# Fitting an antibody to Streptomyces Immunity protein 50

A surface that mixes oily, polar and charged side chains poses a chemical problem: a binder must cover the hydrophobic parts without leaving buried polar groups short of partners. This site on Immunity protein 50 from Streptomyces spreads such a mixture across strands, helices and loops.

Target sequence: MQWITLLNNPEGINAIYLQDPPDLHGVRIHEVSLQVEGPTLKLRFDLPAHPDHPPRKWLAQKYNTVQVELSFSGLKSISLSGFGTDISTDVSLTGEDGVNVKATSAGFHLQANATTAFVSKLSAYANEL

Starting antibody Fv: VH: EVQLQESGPSLVKPSQTLSLTCSVTGDSDSFFYWSWIRKFPGNKLEYMGYIDLLEKTYYHPSLKSRISITRDTSKNQHYLQLSSVTTEDTATYYCANNLLEYWGEGTLVTVSA VL: DIVLTQSPATLSVTPGDSVSLSCRASQSVGTNLHWYQQKSHESPRLLIKYVSTRNSGIPSRFSGSGSGTDFTLSINSVETEDFGMYFCQQFKEKPYTFGGGTKLEIK

Structure prediction before any mutation:
């Protein structure tokens, strides 16, 4: 809900939900990536709610899971420790002095501050496994 | 690799409708918007509008009465129609994705009698 | 409408020089300001997104800075392949607008 207002390009995500997009509770992290261009932190994860206003193509393919990659660019600081093959965490964005992202769970810690945040990828798939 | 390619006539007469097709090949999973941009003689760029994932459109206010952007998701194409053209619509027309990361090659359309 | 004013209109330099191109917005665009390069007979290409983030494949001699209303594209040690047009563009507020461009040309 509030996290979406901190993105520069929220419209793609807002379009696929009739109400507000889900809060980022218990999301499954697929990738954390650092790039010197920006510098940028990329965070890829599944949204915790099925899309209730999906494009026709997603319905036809029976996709039930939305995957998002958020980019945090103009990265000013980052703290990352722990990592593994199965990370579930709450993800919190706040807007003080740019954009702050925090995700902390047992064995995983990510905190970063950046000048901007935006959606760099939005896709869907069928999660049957 | 994603590629975009415009196609359509290079010459259109005044008062006719300009119709262009953008064909997209490759992985376009990250696209939220399918856009049209034009570049006038003298290097002036204009963002004309877009169509989104749910076929909702946005049009530049100066074009709103004359422009239509549509998609065919099965063909991975989107289309521009601009009605009642004048010589002032002579430009190179580009299609692009949502942050203009990928641009088509562009097609020059001349409006002349 | 947000007007983006680019200066100078033309910048003549020798390869190896370092240059700065200015883009000024008539009202704040936050960080939703992007830079494009267009060489002769080519399509525009995205250089810098969100003020300072180089797009994939863009050489490190290109950098961007600024916020709000004043933005700069810097090219450190211009190479012969860098000559062409440079445009800034905002996606903050509809209608989305481009600057008038700066032509970078050989002296």
């Amino acid at each position: 809900m509030q996290w979406i207002t901190l993105l520069n390009n929220p419209e793609g995500i807002n379009a696929i939900y009739l109400q507000d997009p889900p809060d980022l509770h218990g999301v499954r992290i697929h990738e954390v990536s650092l790039q010197v261009e920006g510098p940028t932190l990329k965070l890829r994860f599944d949204l915790p709610a099925h899309p209730d206003h999906p494009p026709r193509k997603w319905l036809a393919q029976k996709y039930n899971t939305v995957q998002v990659e958020l980019s945090f660019s103009g990265l000013k600081s980052i703290s990352l420790s722990g990592f593994g093959t199965d990370i579930s965490t709450d993800v919190s964005l706040t807007g003080e002095d740019g954009v702050n992202v925090k995700a902390t769970s047992a064995g995983f810690h990510l905190q970063a501050n950046a000048t901007t945040a935006f959606v760099s990828k939005l896709s869907a798939y069928a999660n049957e496994l | 690799e994603v590629q975009l390619q415009e196609s359509g006539p290079s010459l259109v007469k005044p008062s006719q409708t300009l119709s262009l097709t953008c064909s997209v090949t490759g992985d376009s999973d990250s696209f939220f918007y399918w856009s049209w941009i034009r570049k006038f003689p003298g290097n002036k760029l204009e963002y004309m509008g877009y169509i989104d994932l749910l076929e909702k459109t946005y049009y530049h206010p100066s074009l709103k009465s004359r422009i239509s952007i549509t998609r065919d998701t099965s063909k991975n194409q989107h289309y521009l129609q601009l009605s009642s053209v004048t010589t002032e619509d002579t430009a190179t027309y580009y299609c692009a994705n949502n942050l203009l990361e990928y641009w088509g090659e562009g097609t020059l359309v001349t409006v002349s009698a | 409408d947000i007007v983006l004013t680019q200066s100078p209109a033309t910048l003549s330099v020798t390869p190896g020089d370092s240059v700065s191109l200015s883009c000024r917005a008539s009202q704040s665009v936050g960080t939703n300001l992007h830079w494009y390069q267009q060489k002769s007979h080519e399509s525009p290409r995205l250089l810098i997104k969100y003020v300072s983030t180089r797009n994939s494949g863009i050489p490190s001699r290109f950098s961007g800075s600024g916020s709000g209303t004043d933005f700069t594209l810097s090219i450190n040690s211009v190479e012969t392949e860098d000559f062409g047009m440079y445009f800034c563009q905002q996606f903050k507020e509809k209608p989305y607008t481009f600057g008038g461009g700066t032509k970078l040309e050989i002296k």

Antibody residues carry HC or LC, for heavy or light chain, and unprefixed residues belong to the target. Numbering runs sequentially along each chain. Each mutant is made from, and compared with, the best design so far, called the template. All structures here are computed, and every verdict on binding is a prediction drawn from them, not a measurement.

## The strand face and its neighboring loops

The first mutant combines HC Ser30→Pro, LC Asn32→Leu and LC Arg54→Lys. The original residues rest on Lys121, graze Asn8 and lie against Glu37, respectively. It ranks far lower. No reliable binding pose emerges, so contacts cannot explain the drop, though proline may distort the HC loop.

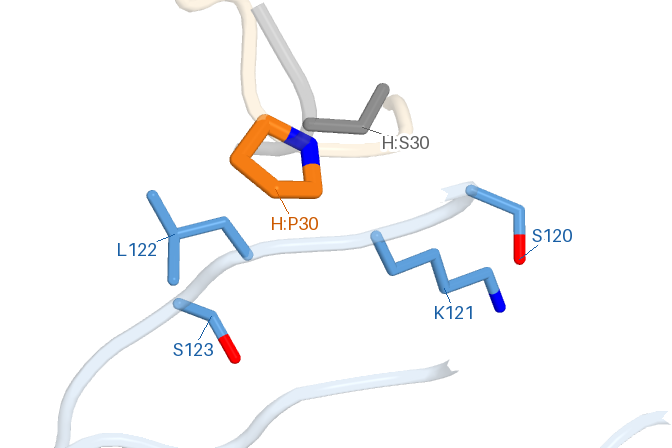
HC Ser30→Pro, overlaid on the template's pose near Lys121 and Leu122, with the old side chain gray, the new one orange and target residues blue. Dashes in these pictures mark polar contacts in a single prediction; the discussion ignores those that don't recur across predictions.

LC Asn32→Pro comes with LC Tyr50→Ile, replacing a marginal neighbor of Asn8 and a ring that covers Asn8, Thr116 and Phe118. The pair is predicted to impair binding severely. Again the antibody cannot be placed with confidence; a constrained backbone and the missing ring are both plausible causes.

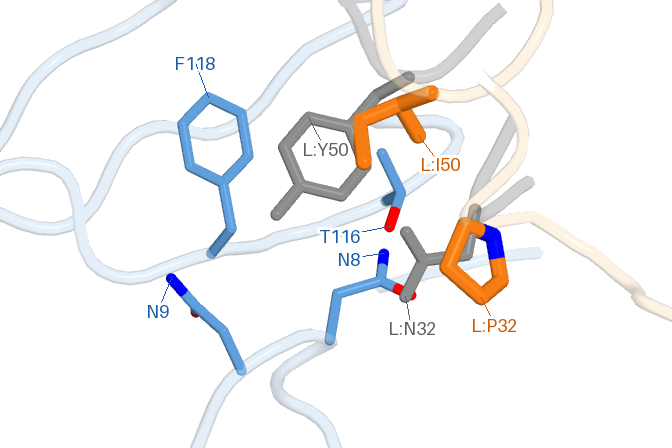
LC Tyr50→Ile and LC Asn32→Pro beside Asn8, Asn9, Thr116 and Phe118.

LC Asn32→Leu and LC Tyr50→Leu revisit those contacts, alongside HC Leu54→Ile, where leucine meets Ala15, His53 and Pro55. This mutant ranks lower. LC Leu32 settles against Asn8, but LC Leu50 loses it, and HC Ile54 keeps only Ala15. Thinner packing on either chain could be responsible.

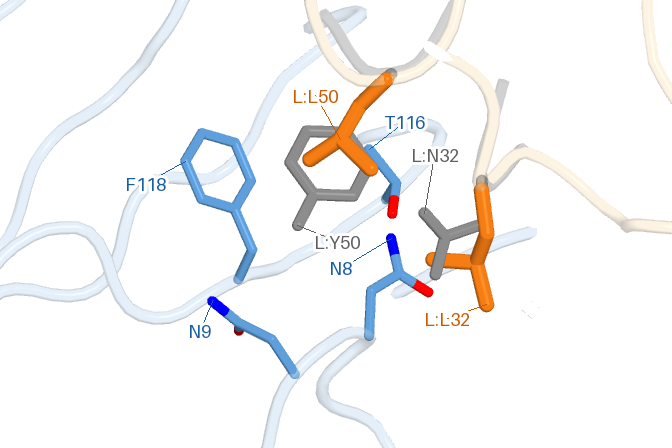
LC Tyr50→Leu and LC Asn32→Leu with Asn8, Thr116 and Phe118.

HC Leu54→Gly alone removes the side chain facing Ala15, His53 and Pro55. The replacement is predicted to be neutral. Glycine merely brushes Ala15, which suggests that leucine's contacts bring little net benefit.

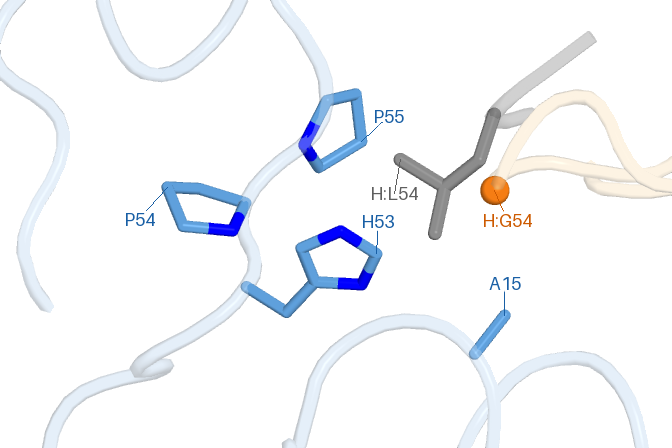
HC Leu54→Gly near Ala15, His53 and Pro55.

LC Tyr50→Phe and LC Thr53→Val each remove a hydroxyl. The tyrosine spans Asn8, Thr116 and Phe118, while the threonine touches Gly38 and hydrogen-bonds to Ser73. Together they are predicted to be deleterious. LC Phe50 loses Thr116, and LC Val53 meets Ser73 without a hydrogen bond. These losses apparently outweigh a new contact between HC Leu54 and Pro54.

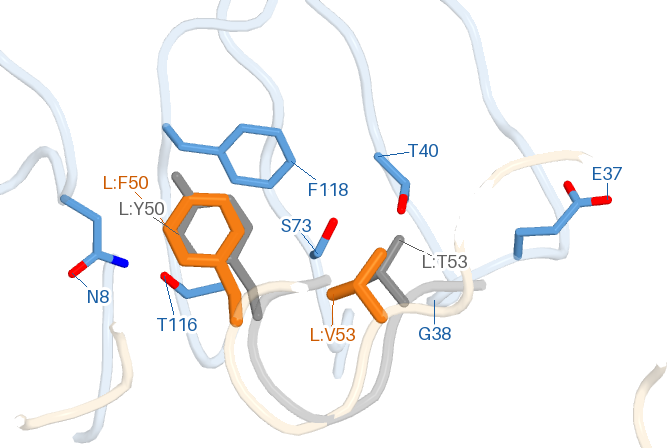
LC Tyr50→Phe and LC Thr53→Val among Asn8, Gly38, Ser73, Thr116 and Phe118.

## Along the HC CDR1 and LC CDR2 loops

HC Ser30→Leu enlarges a small polar residue lying against Lys121. The mutant ranks below the template. Leucine reaches Ser123 as well as Lys121, but HC Phe32 loses Val119, so the added bulk may disturb its neighbor's seating.

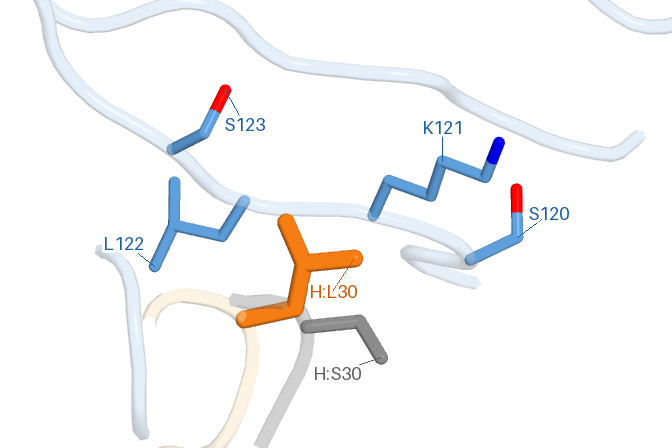
HC Ser30→Leu beside Lys121 and Ser123.

LC Ser52→Thr alters a residue skimming Gly38 and Gly74, and LC Arg54→Tyr replaces the partner of Glu37. This combination is predicted to impair binding. Threonine adds only a faint touch on Thr115, while tyrosine stays against Glu37. Losing a positive charge beside that carboxylate is a likely cost.

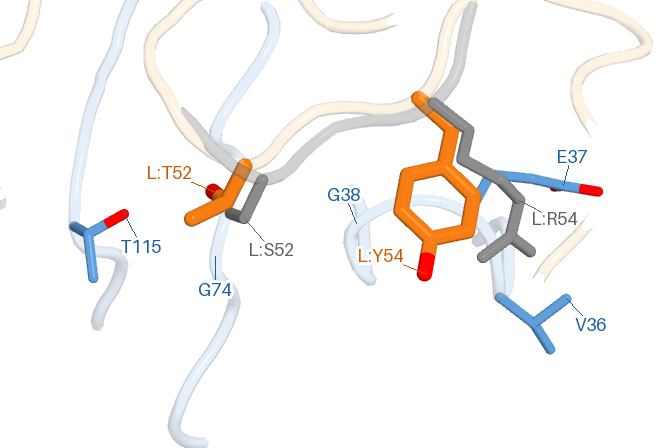
LC Ser52→Thr and LC Arg54→Tyr near Glu37, Gly38, Gly74 and Thr115.

HC Ser30→Tyr, at Lys121, accompanies LC Tyr50→Glu, over Asn8, Thr116 and Phe118. The ranking is essentially unchanged. Both new residues keep those partners, the glutamate hydrogen-bonds to Asn8 and Thr116, and LC Asn32 closes on Asn8. Polar bonds may compensate for the ring, although the two replacements could also offset each other.

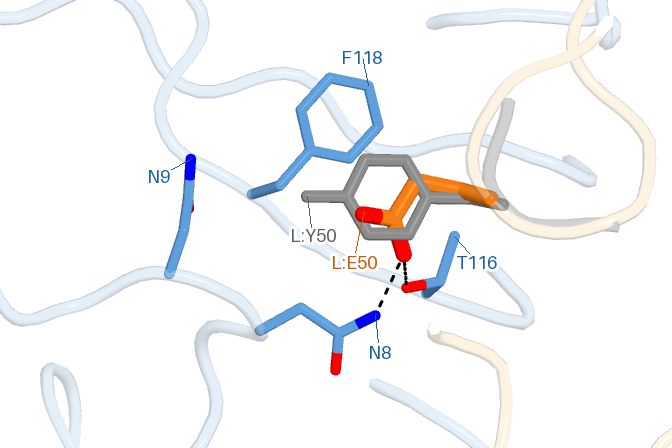
LC Tyr50→Glu with Asn8, Asn9, Thr116 and Phe118.

HC Asp29→Gln and HC Tyr33→Arg replace an acid at the fringe of Leu122 and Ser123 and a tyrosine hydrogen-bonded to Glu11. They are predicted to be strongly deleterious. Without a dependable pose, the cause stays open; the loop's shift toward positive charge is one candidate.

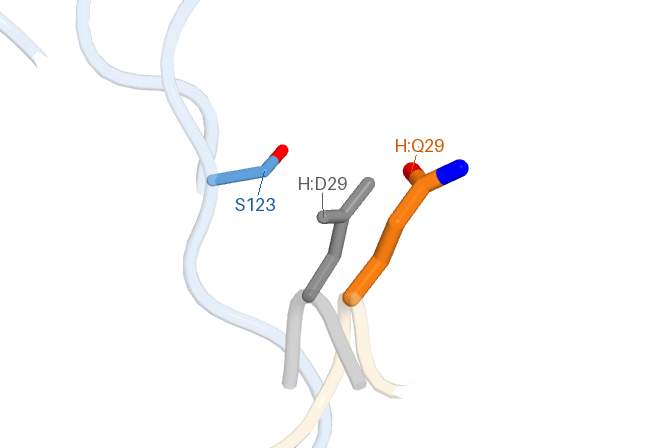
HC Asp29→Gln, overlaid on the template's pose near Ser123.

## The Pro55 patch and the Ser73 edge

HC Leu54→Val shortens the side chain against Ala15, His53 and Pro55. This single replacement is predicted to improve binding, and the mutant becomes the template. Valine retains all three partners. Since glycine is neutral and isoleucine loses contacts in a combined mutant, the advantage probably lies in a compact shape that fits with less strain.

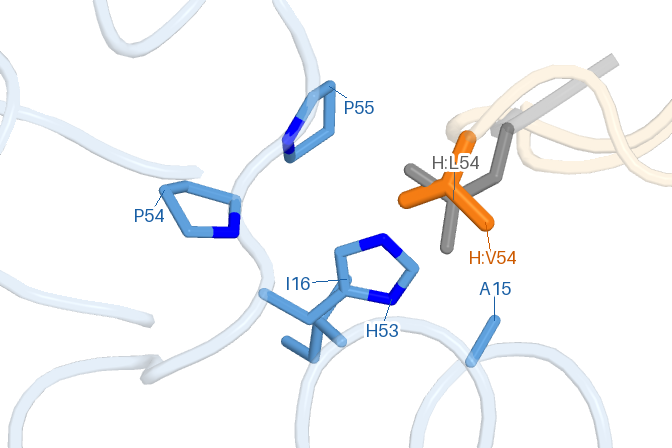
HC Leu54→Val beside Ala15, Ile16, His53 and Pro55.

LC Ser52→Ile is paired with LC Thr53→Val. The serine scarcely reaches Gly38 and Gly74, whereas the threonine contacts Gly38 and hydrogen-bonds to Ser73. The mutant ranks higher, and both replacements carry forward. LC Ile52 now leans on Ser73, and LC Val53 lightly touches Ser73 and Phe118. Nearby, LC Tyr50 gains a hydrogen bond to Asn9 and LC Arg54 a salt bridge with Glu37, suggesting that the loop reseats. The same valine appears in an earlier, lower-ranked mutant, so it cannot be credited alone.

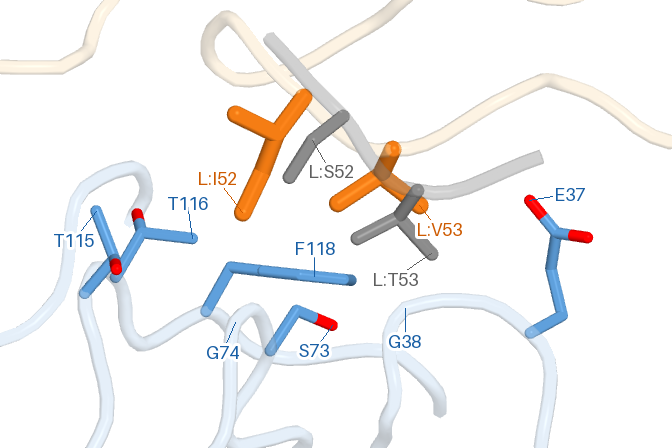
LC Ser52→Ile and LC Thr53→Val among Glu37, Gly38, Ser73 and Phe118.

## Around Gly12 and Phe118

HC Ser30→Asp, HC Phe32→Trp and HC Tyr33→Met arrive together. In this template the serine has no stable partner, the phenylalanine lies on Gly12, Val119 and Leu122, and the tyrosine rests on Glu11. The set is predicted to be beneficial and joins the template. Tryptophan keeps the ring's partners and adds Lys121, while aspartate and methionine make only glancing contacts. The larger indole may better fill the space between helix and strand, though no mutant isolates it.

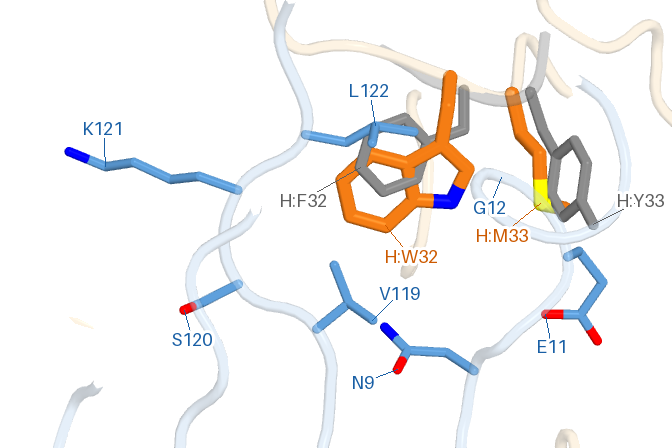
HC Phe32→Trp and HC Tyr33→Met with Glu11, Gly12, Val119, Lys121 and Leu122.

LC Tyr50→Thr shrinks the residue that covers Asn8, Thr116 and Phe118 and hydrogen-bonds to Asn9. The result ranks lower. Only Phe118 remains in contact, so threonine seems too short to bridge the strand and the asparagine loop.

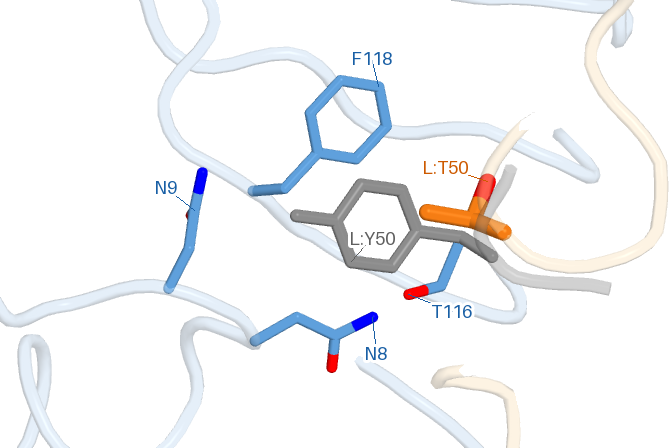
LC Tyr50→Thr near Asn8, Asn9, Thr116 and Phe118.

HC Trp32→Ile, HC Leu53→His and LC Tyr50→Ala change three patches. The tryptophan touches Gly12, Val119, Lys121 and Leu122; the leucine meets Ile16, Pro55 and Trp58; and the tyrosine links Asn8 and Asn9 with Thr116 and Phe118. This mutant ranks far below the template. HC Ile32 leaves the strand, touching just Gly12 and Pro55, and LC Ala50 loses Phe118 and Asn9. HC His53 hydrogen-bonds to the target backbone at Ala15 and His53, but that apparently cannot repay so much lost hydrophobic contact.

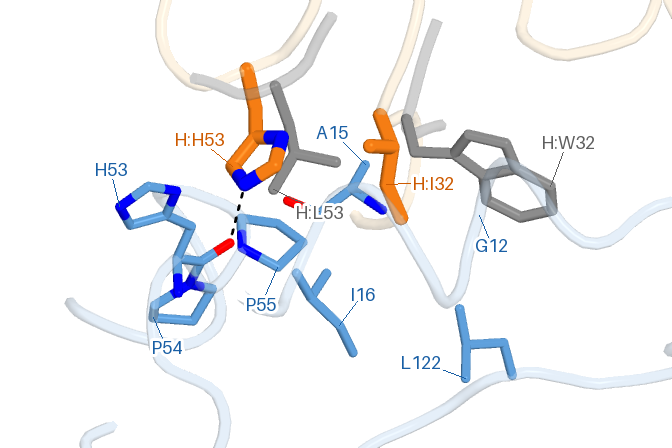
HC Leu53→His and HC Trp32→Ile near Gly12, Ala15, His53 and Pro55, with the template overlaid on the new pose.

## The whole interface

The best design carries HC Ser30→Asp, HC Phe32→Trp, HC Tyr33→Met, HC Leu54→Val, LC Ser52→Ile and LC Thr53→Val. It ranks far higher than the start, with a confidently modeled interface.

Final sequence: VH: EVQLQESGPSLVKPSQTLSLTCSVTGDSDDFWMWSWIRKFPGNKLEYMGYIDLVEKTYYHPSLKSRISITRDTSKNQHYLQLSSVTTEDTATYYCANNLLEYWGEGTLVTVSA VL: DIVLTQSPATLSVTPGDSVSLSCRASQSVGTNLHWYQQKSHESPRLLIKYVIVRNSGIPSRFSGSGSGTDFTLSINSVETEDFGMYFCQQFKEKPYTFGGGTKLEIK

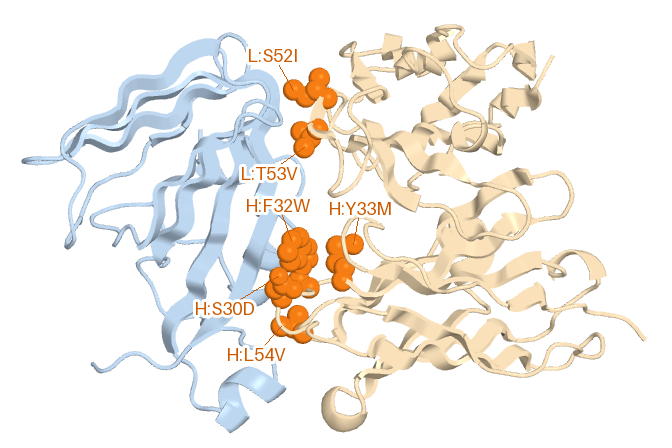
The final complex, with the target pale blue, the antibody pale orange and side chains that differ from the start as orange spheres.

The predictions favor a hydrophobic HC surface: a large aromatic at HC 32 between Gly12 and Leu122, leucine at HC 53 against Ile16 and Trp58, and compact valine at HC 54 beside Pro55. LC 50 needs to span Asn8, Thr116 and Phe118, preferably with hydrogen-bonding ability; tyrosine does so, and glutamate is tolerated in one combination. Isoleucine and valine are favored as a pair at LC 52 and LC 53.

Polar partners complete the modeled site. LC Thr31 and LC Asn32 hydrogen-bond to Asn8, and salt bridges join HC Asp29 to Lys57, HC Glu55 to Arg56 and LC Arg54 to Glu37.

The predictions discourage leucine at HC 30 and short or purely hydrophobic residues at LC 50. On evidence from combined replacements only, they also caution against proline at HC 30 or LC 32, shrinking HC 32, and removing the charge at HC 29 or LC 54.